User: A strand glycine, offering backbone but no side chain, lies in this site on an AraC-type arabinose-binding/dimerisation domain-containing protein from Pseudomonadota. How does the nanobody meet it?

Target: MDMTTTFIKTGECARIAVPGAGEAAEVLNEALCGAKNVRGKLHWLSAGDRLQAQAPAGGHELVYLMEGDGVISLNGKDYDVKRGAGVYLGPNEAASIRPVDGALKLFHLSVPEVRD

Starting nanobody: AVQLQASGGGFVQPGGSLRLSCAASGFTFSGVTMGWFRQAPGKEREFVSAINWFFGGTYYADSVKGRFTISRDNSKNTVYLQMNSLRAEDTATYYCARSLLFYPDGELPEEWVDVWGQGTQVTVSS

Structure prediction before any mutation:
């Protein structure tokens, strides 16, 4: 690892279309900052899009609403959420996130299994 | 089974202190938002305080700010509410609550609570 602290210009990260889930850009990974155990993405969702997040066994995920209003579906229940809300998913937990009345911008962090 | 067990209530004179505890089991404690709500007789349940996992963020209702402190001990799966400078209007049943959702710097909306503990009674009287 060449450095332990770096600046990432998220506006310069490539935005890639993800069918059914809008667009995404990787903003935290090994290539950008040397991180091997985490992946960070920005997601832009429009009407009809949704983000499906699922933490694998031993893994952890966070989804954070940067802009817009949305619904988080979690354990069979829908939660109305606004900018600034977040959800943490522990191992084997899942949620889906969709926009309400507009676009939604999300930060999605994935941390794979950490063993003791 | 997901369970929350609140304790530490009692009778105290105005100006006194109590510490409430809420022991959690059946879930990954370090990754959730924990909070306290209270309900006085004849009133709606109201938010008191929350603590999330995200940078240890805490938030307090205006009526308790500066007097109450929420904290957590992840090694004991326990959240605490230290209540100082108690007043008669703090008399209520206090409920521990859990949510998988969070605001970094805001209240825990009651509609986000998915697990409630049993209440513990706090009575502040001369």
């Amino acid at each position: 690892m060449d450095m332990t602290t770096t600046f990432i210009k998220t506006g310069e990260c490539a935005r890639i279309a993800v069918p059914g889930a809008g667009e995404a850009a990787e903003v935290l990974n090994e290539a950008l900052c040397g991180a091997k155990n985490v992946r960070g993405k920005l997601h832009w969702l429009s009407a009809g899009d949704r983000l499906q997040a699922q933490a694998p066994a031993g893994g952890h995920e966070l989804v954070y609403l940067m802009e817009g209003d949305g619904v988080i579906s979690l354990n069979g229940k829908d939660y109305d959420v606004k900018r600034g809300a977040g959800v943490y998913l522990g191992p084997n937990e899942a949620a889906s996130i969709r926009p309400v009345d507009g676009a939604l911008k999300l930060f999605h962090l994935s941390v794979p299994e950490v063993r003791d | 089974a997901v369970q929350l067990q609140a304790s530490g209530g009692g009778f105290v004179q105005p100006g006194g202190s109590l510490r409430l505890s809420c022991a959690a089991s059946g879930f990954t404690f370090s990754g959730v938002t924990m909070g306290w709500f209270r309900q006085a007789p004849g009133k709606e349940r109201e938010f008191v305080s929350a603590i999330n996992w995200f940078f240890g963020g805490t938030y307090y209702a205006d009526s308790v700010k500066g007097r109450f402190t929420i904290s957590r001990d992840n090694s004991k799966n326990t959240v605490y509410l230290q209540m100082n400078s108690l007043r008669a209007e703090d008399t209520a049943t206090y409920y521990c609550a859990r949510s998988l959702l969070f605001y970094p710097d805001g209240e825990l909306p009651e509609e986000w609570v998915d697990v409630w503990g049993q209440g513990t009674q706090v009575t502040v009287s001369s």

Model: All structures and binding outcomes here are computed, not measured. With each chain numbered sequentially, binder Phe102 in CDR3 makes a backbone hydrogen bond with that glycine, target Gly86. Neighbouring CDR3 residues cover the surrounding surface, while CDR2 reaches target Leu62 and Tyr88.

User: What does L101N do in CDR3?

Model: It makes a far poorer predicted binder. Binder Leu101 rests against target Ile72, Tyr79 and Val87, whereas the mutant cannot be placed reliably. A polar amide probably suits this greasy patch badly.

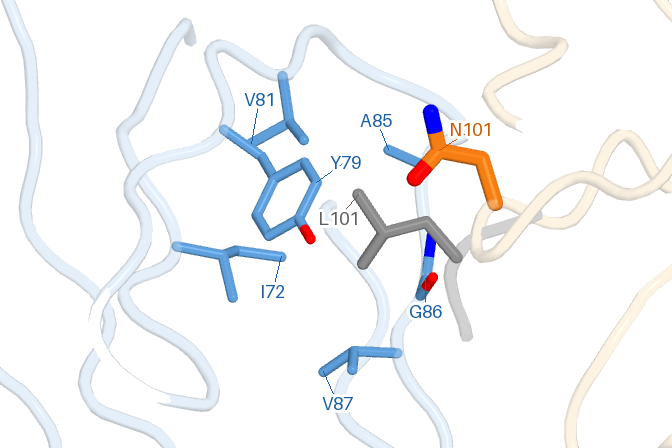
L101N near target Ile72, Tyr79 and Val87, with the old side chain gray, the new one orange and target residues blue. In every panel, a dashed line is a polar contact in that particular model; the discussion ignores those that don't recur across predictions.

User: And Y103I?

Model: Predicted binding is about the same, so the start stays. Binder Tyr103 covers target Gly84 and Ala85. Isoleucine only grazes Gly84, but binder Phe102 gains target Tyr64, which may compensate.

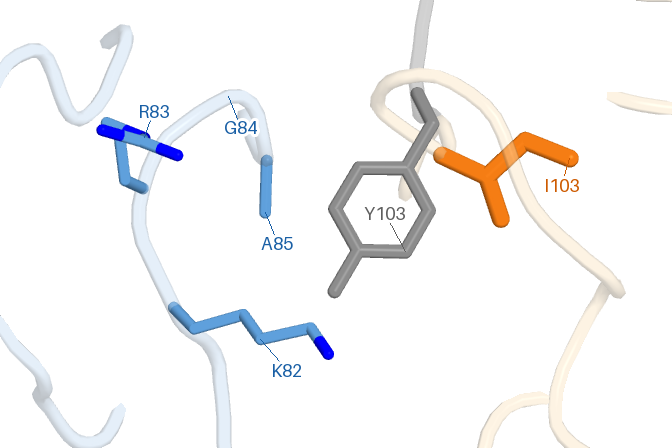
Y103I beside target Gly84 and Ala85.

User: What about L101Q?

Model: This mutant is a far poorer predicted binder. Leucine's packing with target Ile72, Tyr79 and Val87 gives way to an uncertain pose. Glutamine is longer than asparagine, so polarity seems a likelier problem than reach.

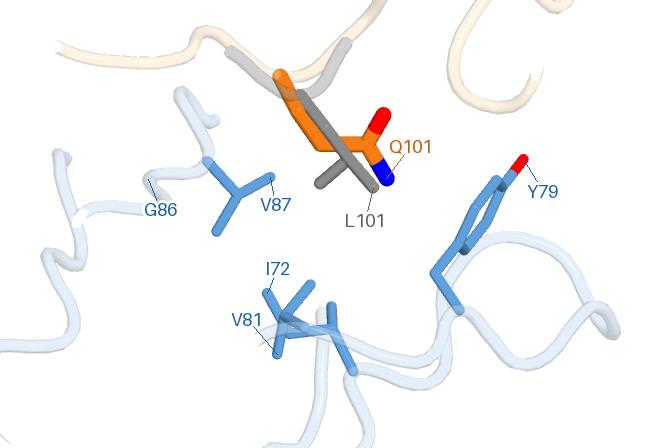
L101Q among target Ile72, Tyr79 and Val87.

User: How do L101I and W112F fare together?

Model: They leave predicted binding essentially level and are not kept. Binder Ile101 retains leucine's hydrophobic partners. Further along CDR3, Trp112 touches target Val81 and Ala85 and hydrogen-bonds to the Asp80 backbone. Phenylalanine, lacking the indole NH, loses that bond and lies against Tyr79 and Val81.

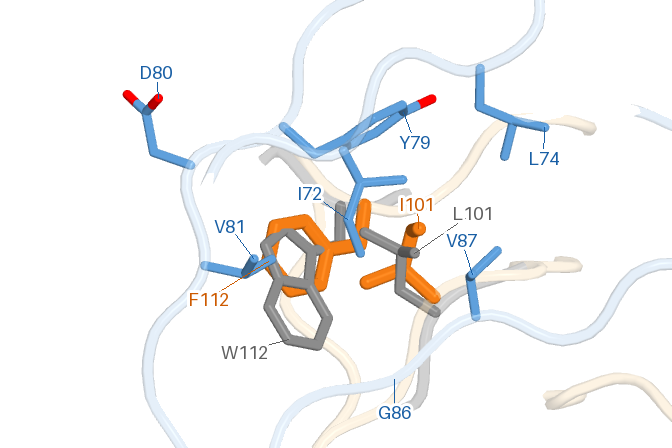
L101I and W112F with target Ile72, Tyr79, Asp80 and Val81.

User: What of G31S in CDR1, with L100I, L101T and Y103F?

Model: The result is a much poorer predicted binder, with no dependable pose. Originally, binder Gly31 grazes target Tyr88, and binder Leu100 meets target Leu74 alongside the packing at 101 and 103. Threonine's hydroxyl at 101 is a plausible culprit, though no substitution is isolated.

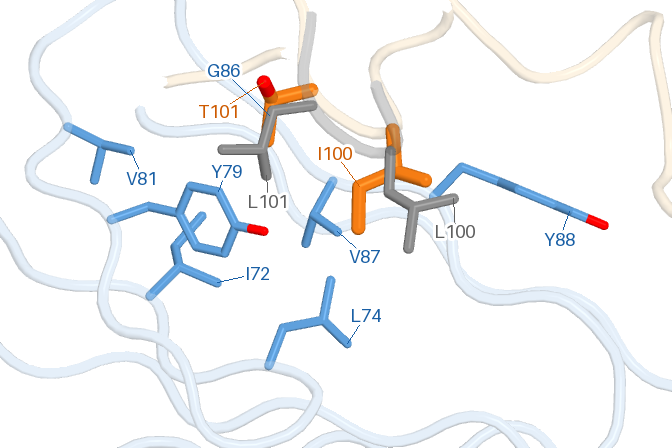
L101T and L100I near target Leu74, Tyr79 and Val87.

User: And G31W with L100R?

Model: This is a better predicted binder and becomes the best design so far. Binder Trp31 lays its ring against target His60 and Tyr88, where glycine offers almost nothing. Binder Arg100 keeps target Leu74 and adds a salt bridge to Glu93, as suits a long hydrocarbon stem with a charged tip. Either substitution may carry the gain, despite some lost packing by binder Phe54, Leu101 and Phe102.

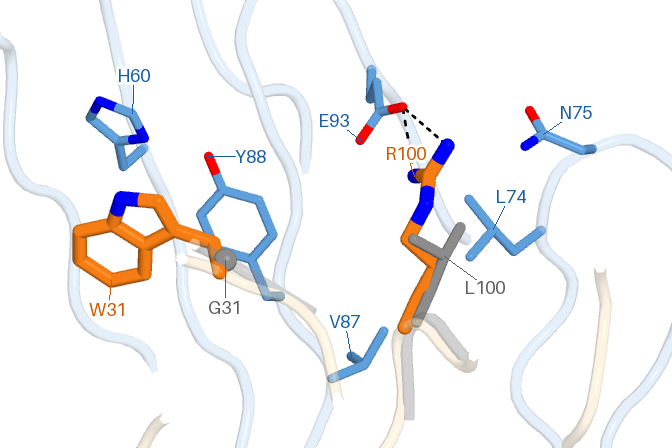
L100R and G31W with target His60, Leu74, Tyr88 and Glu93.

User: On that design, what do L101V and F102Y do?

Model: They give a far poorer predicted binder. Binder Val101 still meets target Tyr79 and Val87. Binder Tyr102 keeps the bond to target Gly86 but loses Leu62, and packing also slips elsewhere. The added hydroxyl may fit badly, although the pair leaves the cause open.

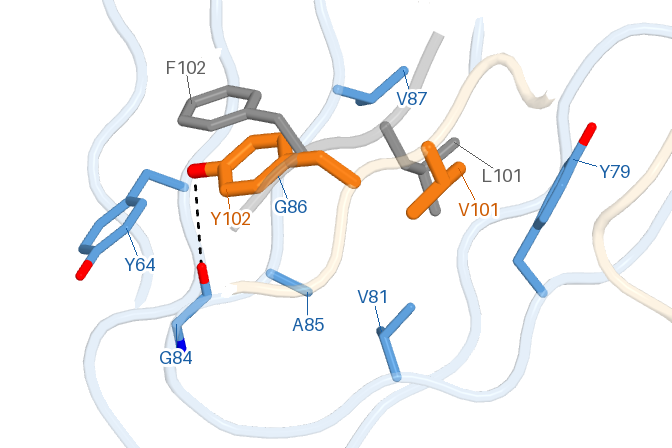
F102Y and L101V near target Tyr79, Gly86 and Val87.

User: What about P104Y in CDR3?

Model: A better predicted binder results, and the substitution is carried forward. Proline touches target Tyr64; tyrosine keeps that contact and adds packing and a backbone hydrogen bond with target Gly84. Replacing proline frees a backbone NH and relaxes the loop's geometry, which may allow this pairing. Binder Phe102 also gains target Tyr64 and Val87.

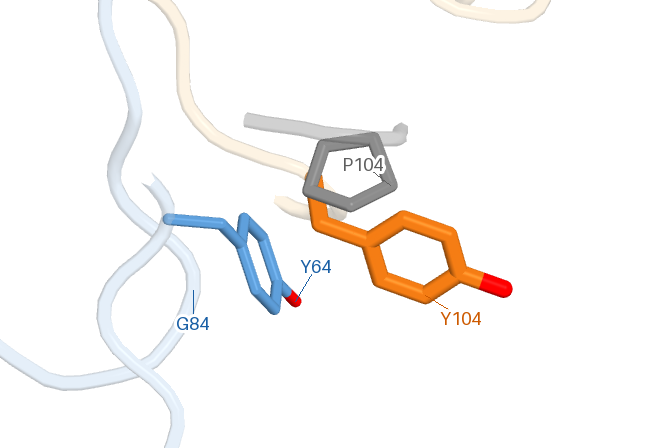
P104Y beside target Tyr64 and Gly84.

User: How about F102M, Y104Q, E111I and W112K?

Model: The mutant is a far poorer predicted binder and has no trustworthy pose. Binder Glu111 only brushes the target, but the rings at 102, 104 and 112 cover target residues including Leu62, Tyr64 and Val81. Removing them together probably costs too much packing.

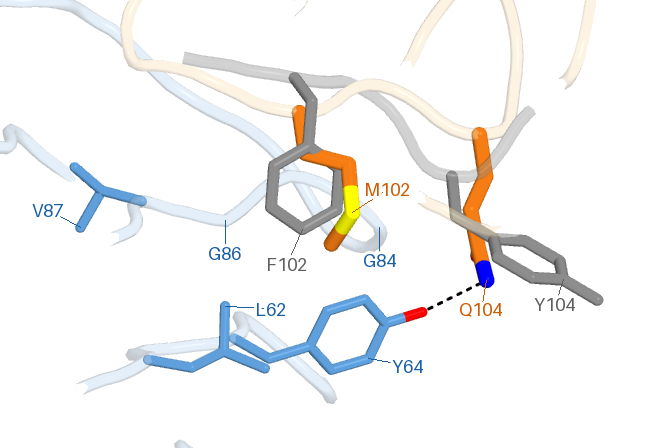
F102M and Y104Q near target Leu62, Tyr64 and Gly86.

User: And W31F, F102D, Y104R and D114A?

Model: Together they make a much poorer predicted binder, whose placement is unresolved. Beforehand, binder Trp31 meets target Tyr88, binder Tyr104 meets target Tyr64, and binder Asp114 skims target Tyr79. Aspartate at 102 would put a charge by target Leu62 and Val87, a likely cost that cannot be separated from the others.

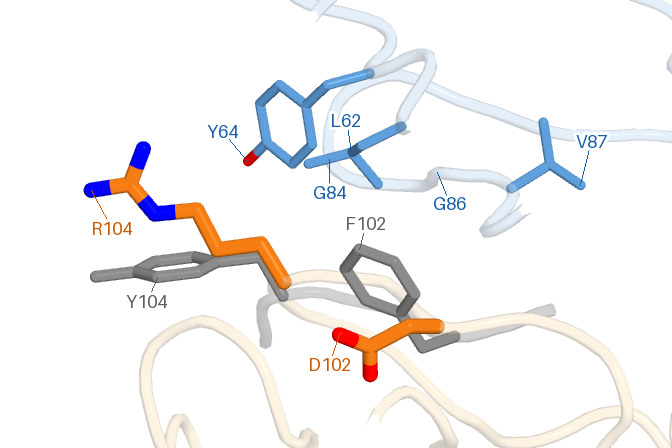
F102D and Y104R near target Leu62, Tyr64 and Val87.

User: What happens with W53L and F54M in CDR2, plus L101N and F102G?

Model: This is a far poorer predicted binder, and its pose shifts. Binder Leu53 loses target Tyr88, while binder Met54 touches it and Leu62. Binder Asn101 leaves target Ile72 and Tyr79 to hydrogen-bond with Tyr88 and Glu93. Binder Gly102 hardly reaches target Gly86, whose backbone now pairs with binder Tyr103. The new bonds apparently cannot replace the lost packing.

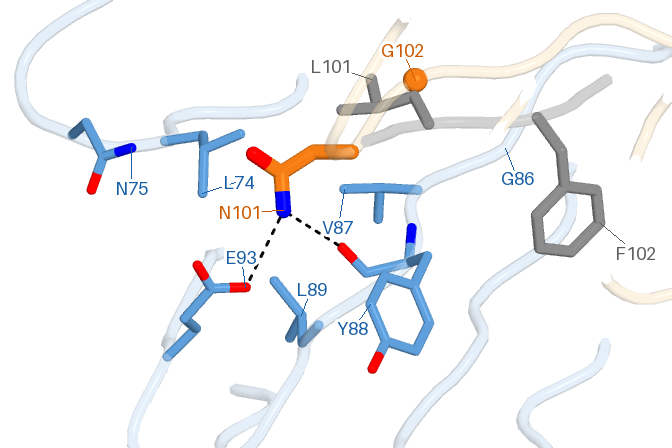
L101N and F102G near target Gly86, Tyr88 and Glu93, with the old binder laid onto the new pose.

User: What does E111L do alone?

Model: Predicted binding hardly moves, and glutamate stays. Either side chain only skims target Lys77 and Tyr79, so leucine probably has little surface to bury.

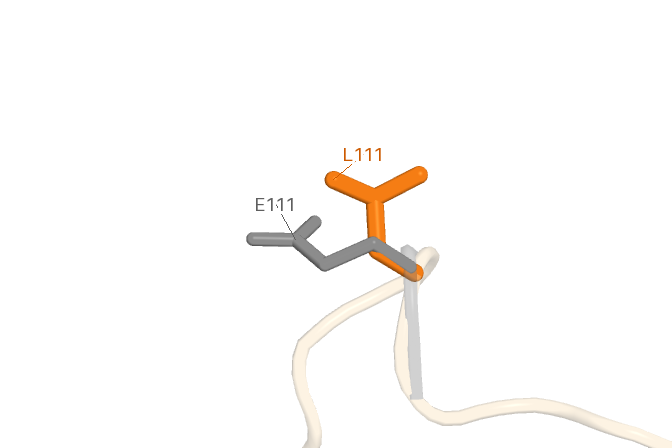
E111L, with no target residue close enough to draw.

User: And W31I with Y104F?

Model: That pair yields a poorer predicted binder. Binder Ile31 still touches target Tyr88. Binder Phe104 keeps target Tyr64 and the backbone bond to Gly84, but no longer packs against that glycine. Either the smaller side chain at 31 or the missing hydroxyl could be responsible.

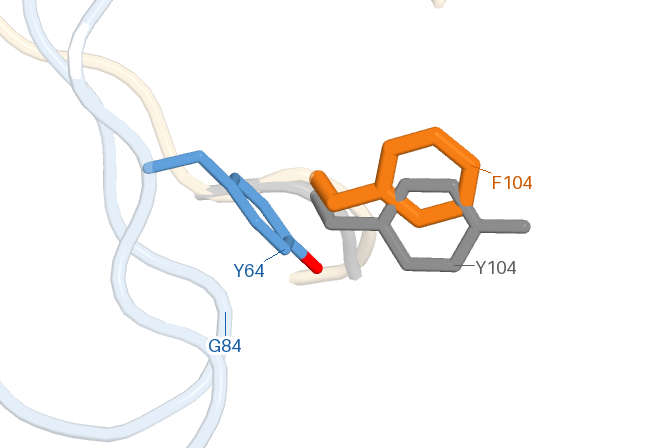
Y104F beside target Tyr64 and Gly84.

User: What about F29S, L101I, D105G and E107G?

Model: The mutant is a better predicted binder and is now the best design so far. In CDR1, Ser29 reaches target Tyr88, where phenylalanine has no lasting contact. Binder Ile101 keeps target Tyr79 and trades Ile72 for Val81. The CDR3 glycines replace acids with no steady partner, and only Gly105 grazes the target, at Gly84.

Elsewhere, the backbone of binder Glu111 bonds to target Lys77, while CDR2 and binder Tyr104 lose packing. A more flexible loop may settle differently, but no single substitution can take the credit.

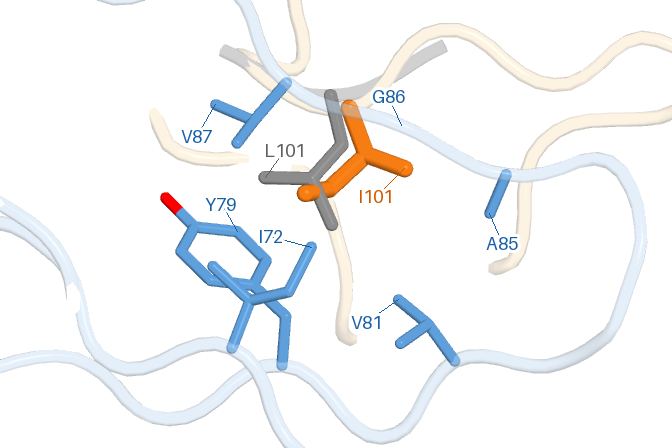
L101I among target Ile72, Tyr79 and Val81.

User: From there, what does I101F do?

Model: It produces a far poorer predicted binder. Isoleucine meets target Tyr79 and Val81, while the ring spreads over Ile72, Leu74, Tyr79 and Val87. However, binder Ser29, Glu111 and Trp112 lose target Tyr88, Lys77 and Tyr79, respectively. The extra bulk may displace the rest of the interface.

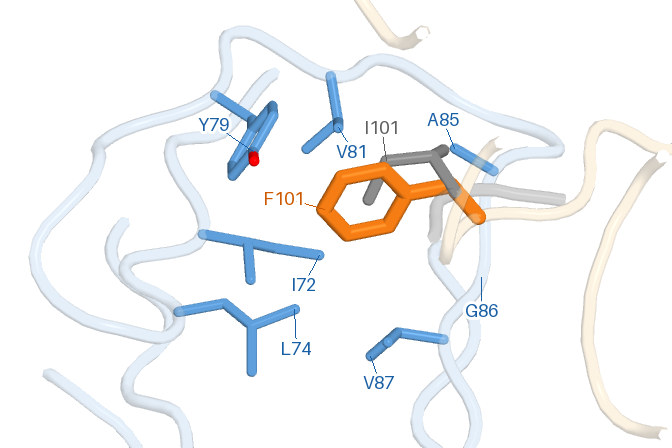
I101F among target Ile72, Leu74, Tyr79 and Val87.

User: And Y104W?

Model: It is neither a better nor a poorer predicted binder, so tyrosine remains. Tryptophan preserves the packing and backbone bond with target Gly84 and adds Tyr64. The contacts do not explain why that brings no gain.

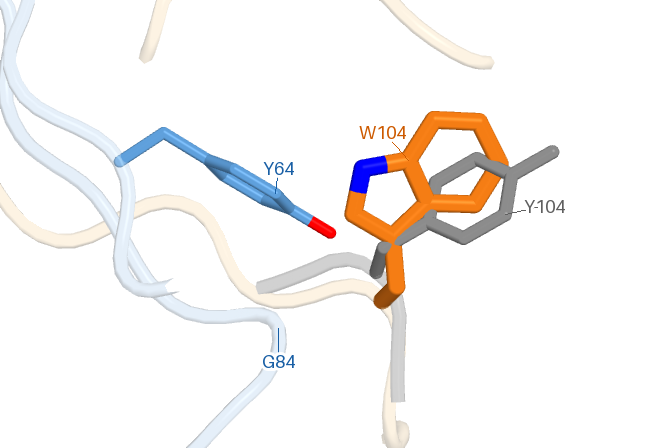
Y104W beside target Tyr64 and Gly84.

User: How do R100N, I101S, Y103D and G105Q fare?

Model: They make a much poorer predicted binder that cannot be placed with confidence. Gone are the charge that pairs with target Glu93, the hydrophobe against Tyr79 and Val81, and the ring over Lys82, Gly84 and Ala85. Binder position 105 also loses glycine's flexibility. Any of these could contribute.

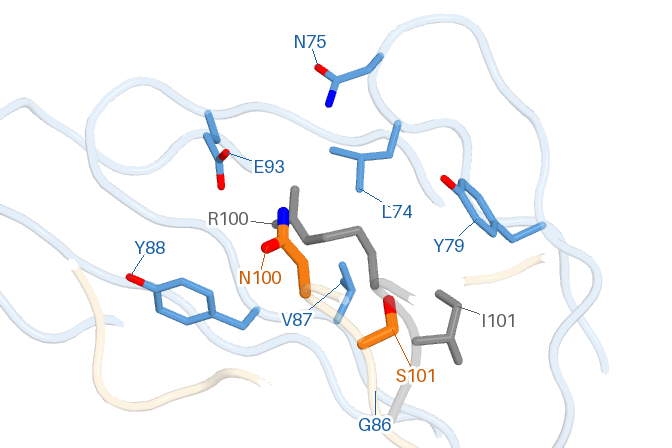
R100N and I101S near target Leu74, Tyr79 and Glu93.

User: What about W31Y with I101V?

Model: Predicted binding is roughly unchanged, and neither is kept. Binder Tyr31 holds target Tyr88 but loses Leu62, and binder Val101 holds target Tyr79 but loses Val81. Binder Phe54 and Phe55 pick up target Leu62 and Tyr64, perhaps compensating. Valine's tolerance here hints that F102Y is the trouble in the earlier pair.

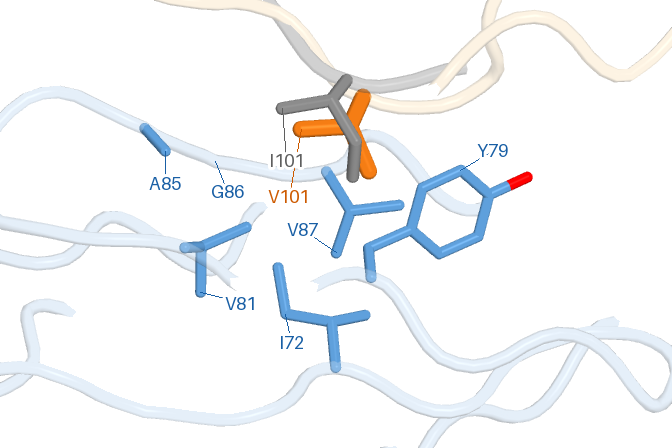
I101V near target Tyr79, Val81 and Val87.

User: Which design is best overall?

Model: The one carrying F29S, G31W, L100R, L101I, P104Y, D105G and E107G. It is a far better predicted binder than the start, with a confidently modelled interface.

Its sequence: AVQLQASGGGFVQPGGSLRLSCAASGFTSSWVTMGWFRQAPGKEREFVSAINWFFGGTYYADSVKGRFTISRDNSKNTVYLQMNSLRAEDTATYYCARSRIFYYGGGLPEEWVDVWGQGTQVTVSS

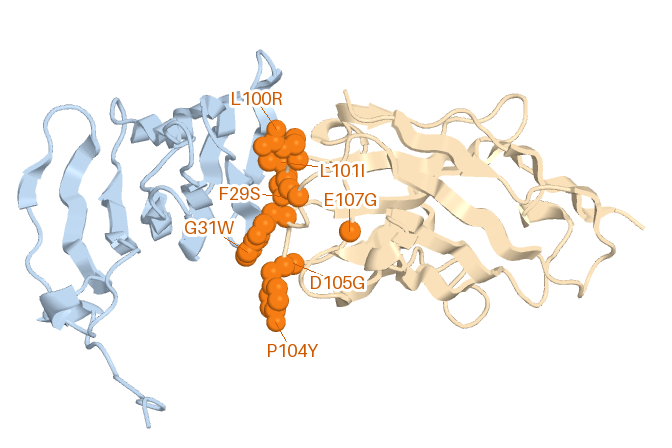
The final complex, with the target pale blue, the binder pale orange and side chains that differ from the start as orange spheres.

User: What does this target want from a binder?

Model: The predictions favor a CDR3 whose backbone pairs with target Gly86 and Gly84, with phenylalanine at binder position 102 and tyrosine or tryptophan at 104. Position 101 suits a modest aliphatic side chain against target Tyr79. Arginine at 100, reaching target Glu93, and an aromatic at 31, against target Tyr88, are favored as a pair. A ring at 112 covers target Val81, while 103 and 111 tolerate some change.

The predictions argue against polar side chains or a bulky ring at 101. Less certainly, since those substitutions always come with others, they also argue against replacing binder Phe102.